# Designing an antibody against acylphosphatase, mutation by mutation

The target is an acylphosphatase from Pseudomonadota, a small enzyme that hydrolyses acyl phosphates. The site spans helix surfaces and neighbouring loops rich in glycine and proline, with several arginines among them.

Target sequence: MSEHRSVAIIVRGRVQGVGYRAWTKGVAEARGLAGTVRNRQDGSVEAHLAGPAEAVAAVIEACRQGPPGARVEDLTVSDRAASSPAAGTRGVQILPTA

Starting antibody Fv: VH: QVQLQESGPGLVKPSETLSLTCTVSGGSINNPGGLWGWIRQPPGKGLEWIGSIGSGGLTNYNPSLKSRVTISVDTSKNQFSLKMNSMTAADTAVYYCAREEVVQADSDDDSYVGALVYWGQGTLVTVSS VL: QSALTQPPSVSGAPGQRVAISCTGSSANIGAGSRVHWYQQLPRTAPKLLIYGTSSRASGVPDRFSGSQSGTSASLVITGLQPEDEADYFCQSNDYSLLTTVFGTGTKVTVL

Binder residues carry H: for the heavy chain or L: for the light chain, and target residues have no prefix. Numbering runs sequentially along each chain. Nothing here is measured: structures and effects on binding alike are computed. Each trial mutates the best design so far, called the incumbent.

## Trial 1

Problem: Should I expect H:Y112L/L:L98M to boost binding?

Solution: No, expect a steep decline. In the incumbent, H:Y112 in CDR-H3 rests against G17 and V18, while L:L98 in CDR-L3 meets V27. The variant cannot be placed reliably on the target. Losing the aromatic ring or introducing a flexible methionine could each be responsible.

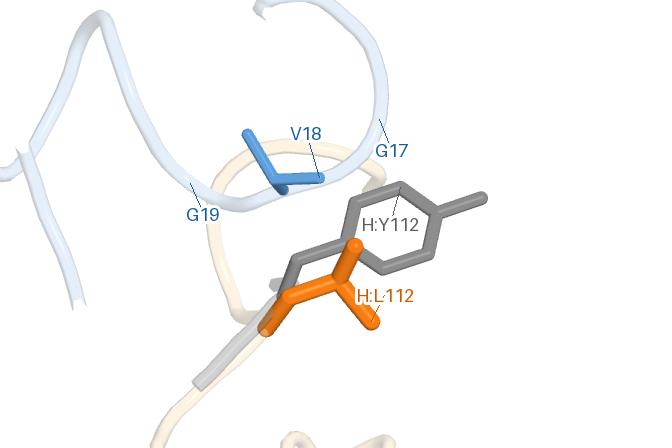
H:Y112L is shown near G17, V18 and G19, with the old side chain gray, the new one orange and target residues blue. These views use one predicted model apiece and draw its polar contacts as dashes; the text goes by what most predictions agree on, which may be fewer bonds.

## Trial 2

Problem: Would the L:Y95W variant be expected to bind less well than the incumbent?

Solution: Yes, much weaker binding is predicted. L:Y95 in CDR-L3 lies along helix residues W23, G26 and V27, and its backbone hydrogen-bonds to R31. With tryptophan, no dependable binding mode emerges, suggesting that this surface needs a particular shape beyond mere aromatic character.

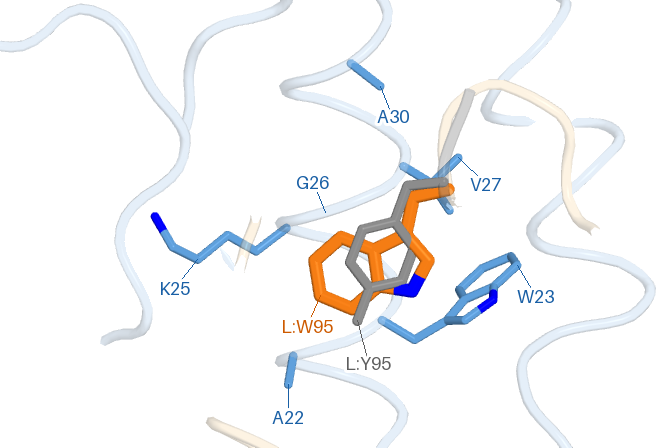
L:Y95W is overlaid on the incumbent's pose beside W23, G26 and V27.

## Trial 3

Problem: What does H:G114N do to binding?

Solution: Nothing notable; predicted binding holds steady. The CDR-H3 glycine has no lasting target contact, whereas asparagine reaches P68. Meanwhile, H:P32 stops packing against R14, so gain and loss may cancel. The mutation is not kept.

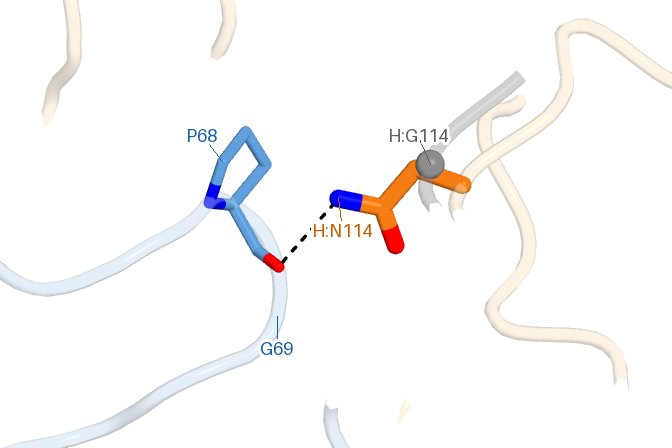
H:G114N is shown with P68 and G69.

## Trial 4

Problem: Is binding lost with H:T59I/H:Y112W?

Solution: Yes, predicted binding declines sharply. H:T59 in CDR-H2 only grazes Q65, while H:Y112 leans on G17 and V18. The variant's placement is uncertain. Tryptophan may crowd the target loop, but its effect cannot be separated from the isoleucine's.

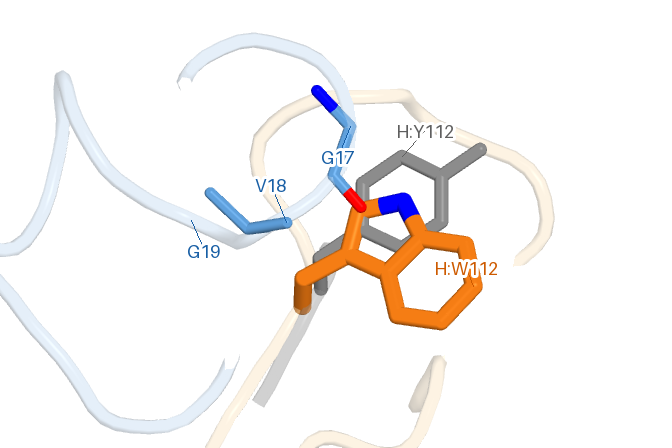
H:Y112W is shown with G17, V18 and G19.

## Trial 5

Problem: Does L:Y95L/L:S96R improve complementarity with the target?

Solution: No, modelled binding worsens greatly. Both original residues hydrogen-bond to R31 through their backbones, and the variant finds no convincing fit. Leucine removes the ring lying on the helix, and arginine brings positive charge near R31; either might hurt.

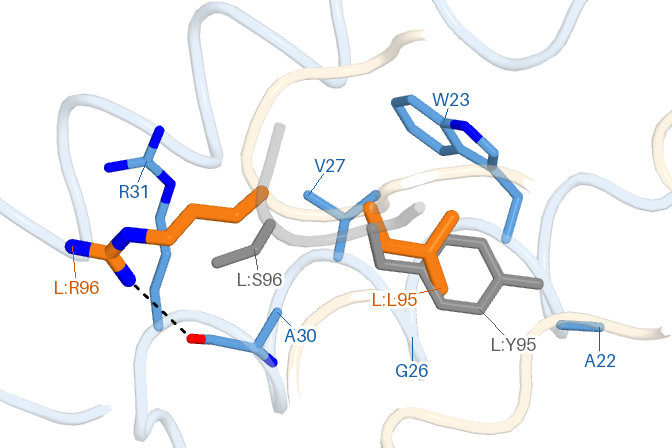
L:Y95L/L:S96R appears beside W23, G26, V27 and R31.

## Trial 6

Problem: Can I order H:P32E without worrying about losing binding?

Solution: No, a large drop is predicted. H:P32 in CDR-H1 touches R14 and hydrogen-bonds to it through the backbone. Glutamate looks like a natural partner for arginine, yet no trustworthy complex results. Proline's restraint on the loop may matter more than charge pairing.

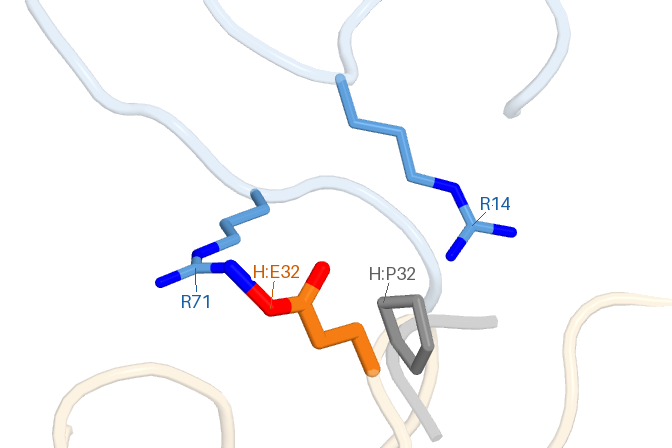
H:P32E is shown with R14 and R71.

## Trial 7

Problem: Should I expect H:Y112L/L:Y95W to boost binding?

Solution: No, expect a severe decline. One tyrosine contacts G17 and V18, the other the helix around W23, and without them the binding mode is unresolved. Since L:Y95W alone does comparable harm, this says little about H:Y112L.

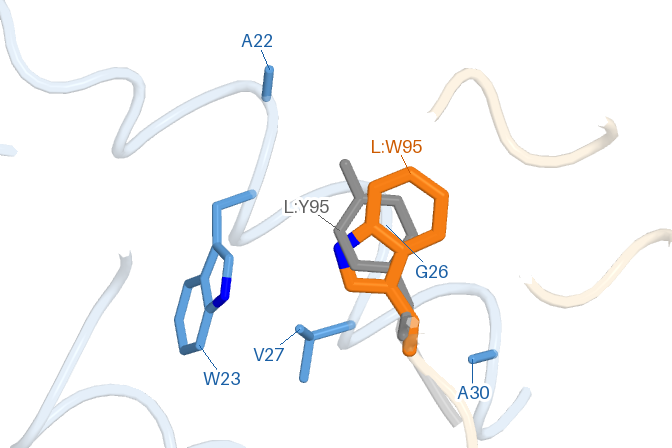
L:Y95W is superimposed on the incumbent's pose near A22, W23, G26, V27 and A30.

## Trial 8

Problem: Is the H:G33A variant expected to bind the target less well than the incumbent?

Solution: Yes, far weaker binding is predicted. This CDR-H1 glycine only brushes R14 and G69, yet adding a methyl group leaves no reliable pose. Such faint contacts do not explain the loss; the loop may need a backbone shape that favors glycine.

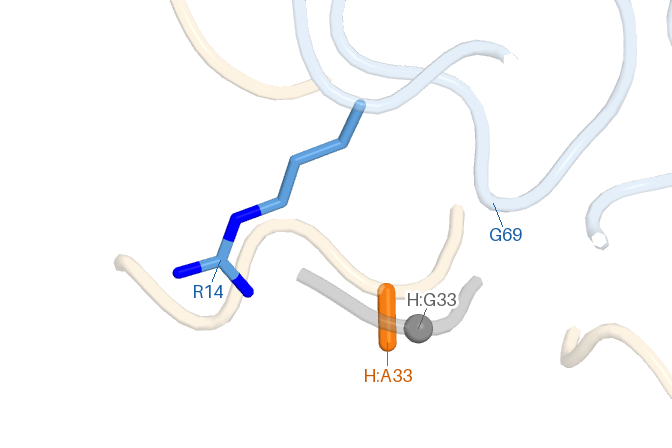
H:G33A is shown with R14 and G69.

## Trial 9

Problem: What does H:G34I do to binding?

Solution: It greatly weakens predicted binding. H:G34, also in CDR-H1, makes glancing contact with G69, and the variant has no clear position on the target. Branched isoleucine may lack room or distort the loop.

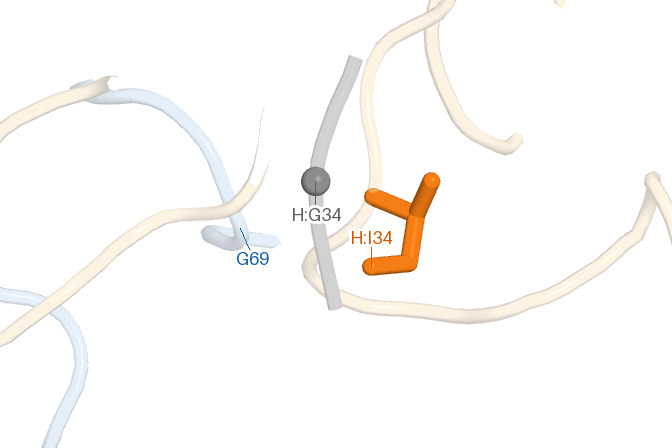
H:G34I is overlaid on the incumbent's pose beside G69.

## Trial 10

Problem: Is binding lost with H:G34Y?

Solution: Yes, computed binding falls steeply. Again, the light touch on G69 gives way to an uncertain pose. Two differently shaped large side chains fare alike, suggesting a need for glycine's small size or flexibility.

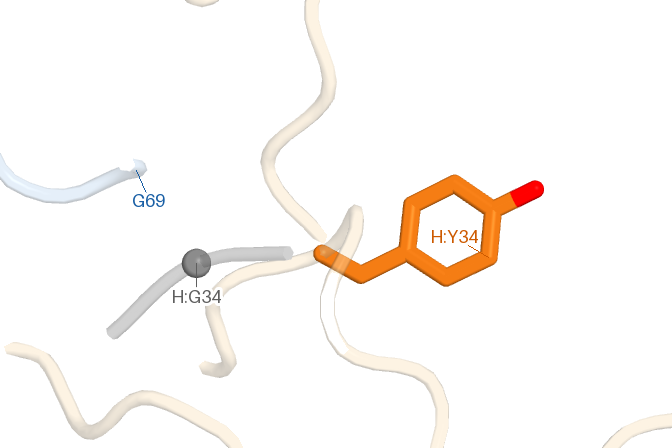
H:G34Y is shown with G69.

## Trial 11

Problem: Does L:N93Y improve complementarity at the interface?

Solution: Yes, predicted binding improves, and this variant becomes the incumbent. The CDR-L3 asparagine has no consistent contact, but tyrosine both packs against W23 and hydrogen-bonds to it. Its longer reach and hydroxyl-bearing ring plausibly suit that large aromatic partner.

The heavy chain's contacts shift too. H:N60 and the backbone of H:T59 gain hydrogen bonds to Q65, and H:D110 meets G19, while H:P32 releases R14 and H:E100 leaves P68.

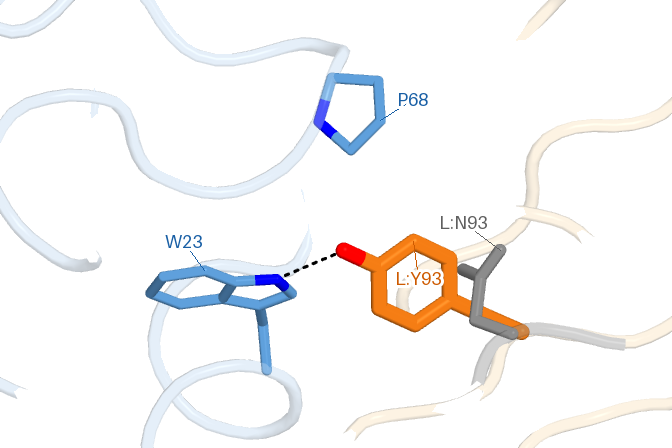
L:N93Y is shown with W23 and P68.

## Trial 12

Problem: Can I order H:S111R without risking binding?

Solution: No, binding is expected to drop. H:S111 in CDR-H3 skims V18 and G19; arginine skims only G19, and H:L58 loses its packing against Q65. The longer, charged side chain apparently disturbs the fit without finding a partner.

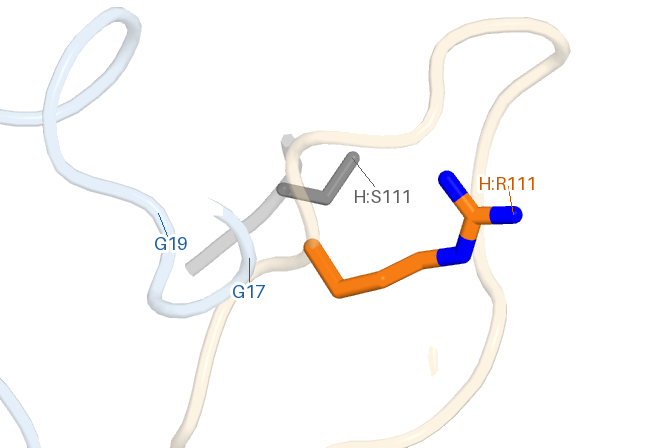
H:S111R is shown with G17 and G19.

## Trial 13

Problem: Should I expect H:L58I/H:A105V to boost binding?

Solution: Yes, a boost is predicted, and both mutations join the incumbent. In CDR-H2, H:L58 rests on Q65, whereas H:I58 rests on R71, perhaps because its branching suits arginine's hydrocarbon stem. Neither residue at H:105 in CDR-H3 keeps contact with the target.

Elsewhere, H:D110 loses packing against G19 and R21, plus a hydrogen bond to the Y20 backbone. The contacts do not fully explain the gain, and neither mutation can take sole credit.

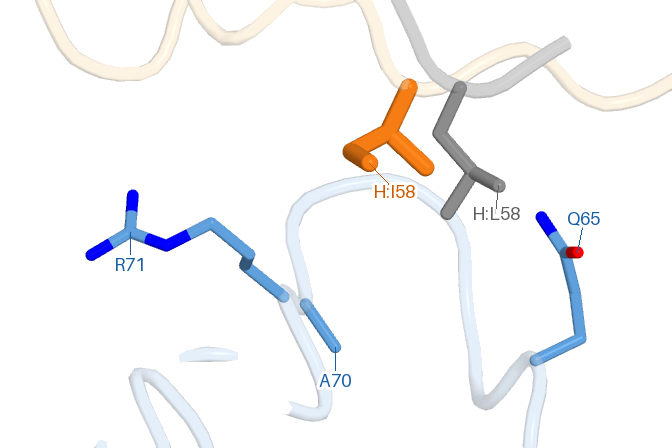
H:L58I is shown with Q65, A70 and R71.

## Trial 14

Problem: Would the H:N60W variant be expected to bind less well than the incumbent?

Solution: No; better binding is predicted, and the mutation is carried forward. H:N60 in CDR-H2 hydrogen-bonds to Q65 and touches P68. Tryptophan spreads across Q65, P67, P68, G69 and A70 and hydrogen-bonds to the backbones of G66 and P67. H:V102 also gains contact with V18.

A loop of prolines and glycines offers nonpolar rings and accessible backbone, which probably suits the broad indole and its NH donor.

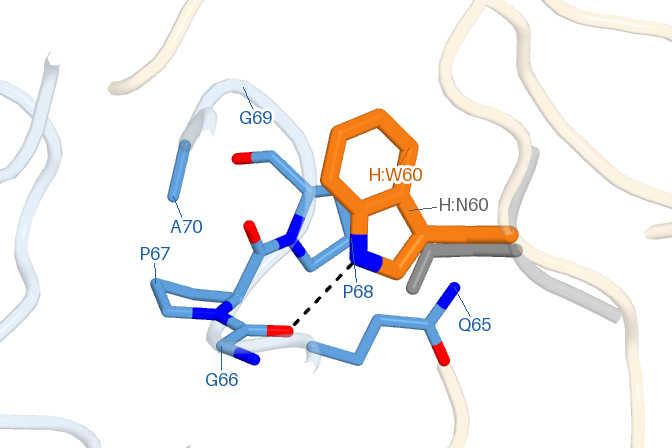
H:N60W is shown with target residues Q65 through A70.

## Trial 15

Problem: What does H:Y112F do to binding?

Solution: Nothing notable; modelled binding holds steady, and the incumbent stays. By now H:Y112 only brushes G19 and A22. Phenylalanine settles against G19, W23 and P67 without a net benefit. The hydroxyl seems dispensable in this setting.

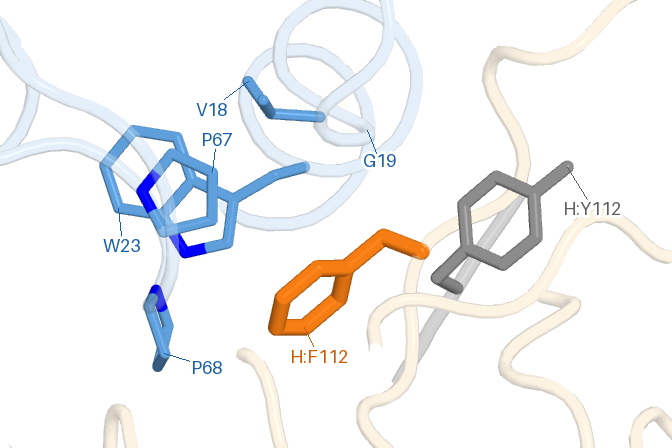
H:Y112F is shown with V18, G19, W23, P67 and P68.

## Trial 16

Problem: Is binding lost with H:D109I?

Solution: No, it is predicted to be preserved, though the mutation is not adopted. This CDR-H3 aspartate now hardly reaches R21, and isoleucine finds no stable partner. H:Y112 gains packing against P67 and P68 while H:I58 leaves R71, possibly an even trade.

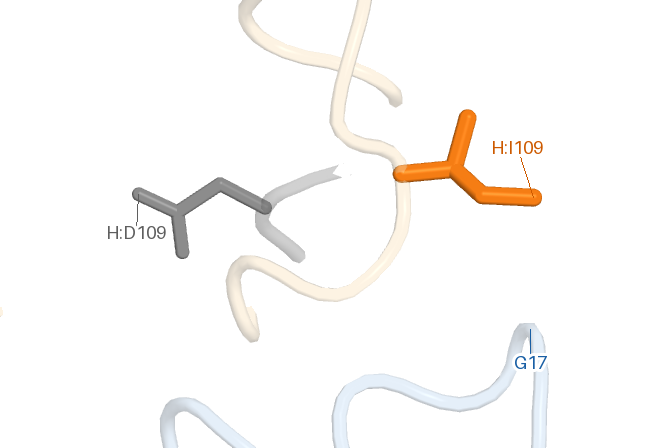
H:D109I appears near G17, with the old binder laid onto the new pose.

## Trial 17

Problem: Does H:W60R improve complementarity with the target?

Solution: No, predicted binding worsens, so tryptophan stays. Arginine hydrogen-bonds to the backbones of Q65, G66, P67 and A70 and still lies against Q65 and P68. However, it gives up tryptophan's packing against P67, G69 and A70. Broad coverage appears to matter more here than additional hydrogen bonds.

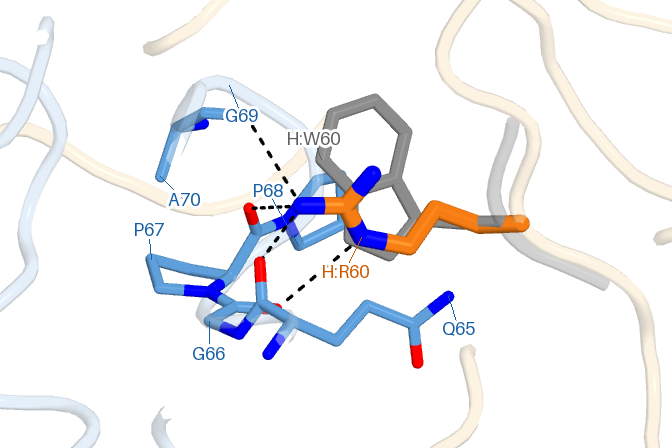
H:W60R is shown with target residues Q65 through A70.

## What this target wants

The best design carries L:N93Y/H:L58I/H:A105V/H:N60W. It is predicted to bind far better than the start, and its interface is modelled with confidence.

Final sequence: VH: QVQLQESGPGLVKPSETLSLTCTVSGGSINNPGGLWGWIRQPPGKGLEWIGSIGSGGITWYNPSLKSRVTISVDTSKNQFSLKMNSMTAADTAVYYCAREEVVQVDSDDDSYVGALVYWGQGTLVTVSS VL: QSALTQPPSVSGAPGQRVAISCTGSSANIGAGSRVHWYQQLPRTAPKLLIYGTSSRASGVPDRFSGSQSGTSASLVITGLQPEDEADYFCQSYDYSLLTTVFGTGTKVTVL

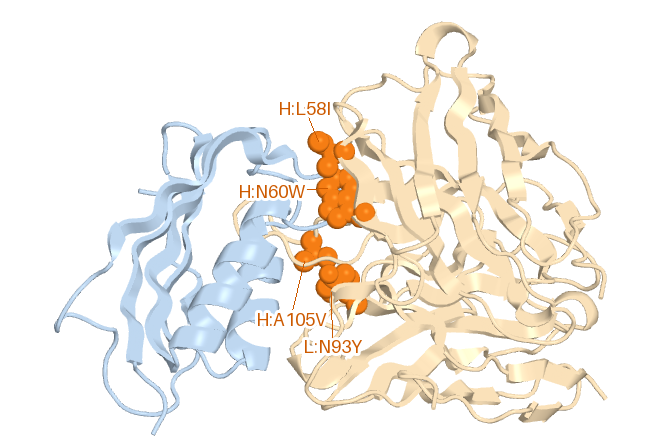
The final complex shows the target in pale blue, the binder in pale orange and the mutated side chains as orange spheres.

The predictions favor aromatic side chains on two patches. On the helix, L:Y93 engages W23 and L:Y95 covers W23, G26 and V27, supported by nonpolar L:L98 and by backbone hydrogen bonds from L:Y95 and L:S96 to R31. From Q65 to R71, they favor a broad ring with a hydrogen-bond donor, H:W60, alongside nonpolar H:L35 and H:I58. H:S55 hydrogen-bonds to R71, and the H:T59 backbone to Q65. CDR-H3 adds nonpolar H:V102 against V18 and acidic H:D110 in a salt bridge with R21, while H:112 accepts tyrosine or phenylalanine.

The predictions disfavor tryptophan at L:95 and arginine at H:60 or H:111. They also favor leaving H:P32, H:G33 and H:G34 alone: every replacement tried there in the starting design sharply lowers computed binding, even where the original residue scarcely meets the target.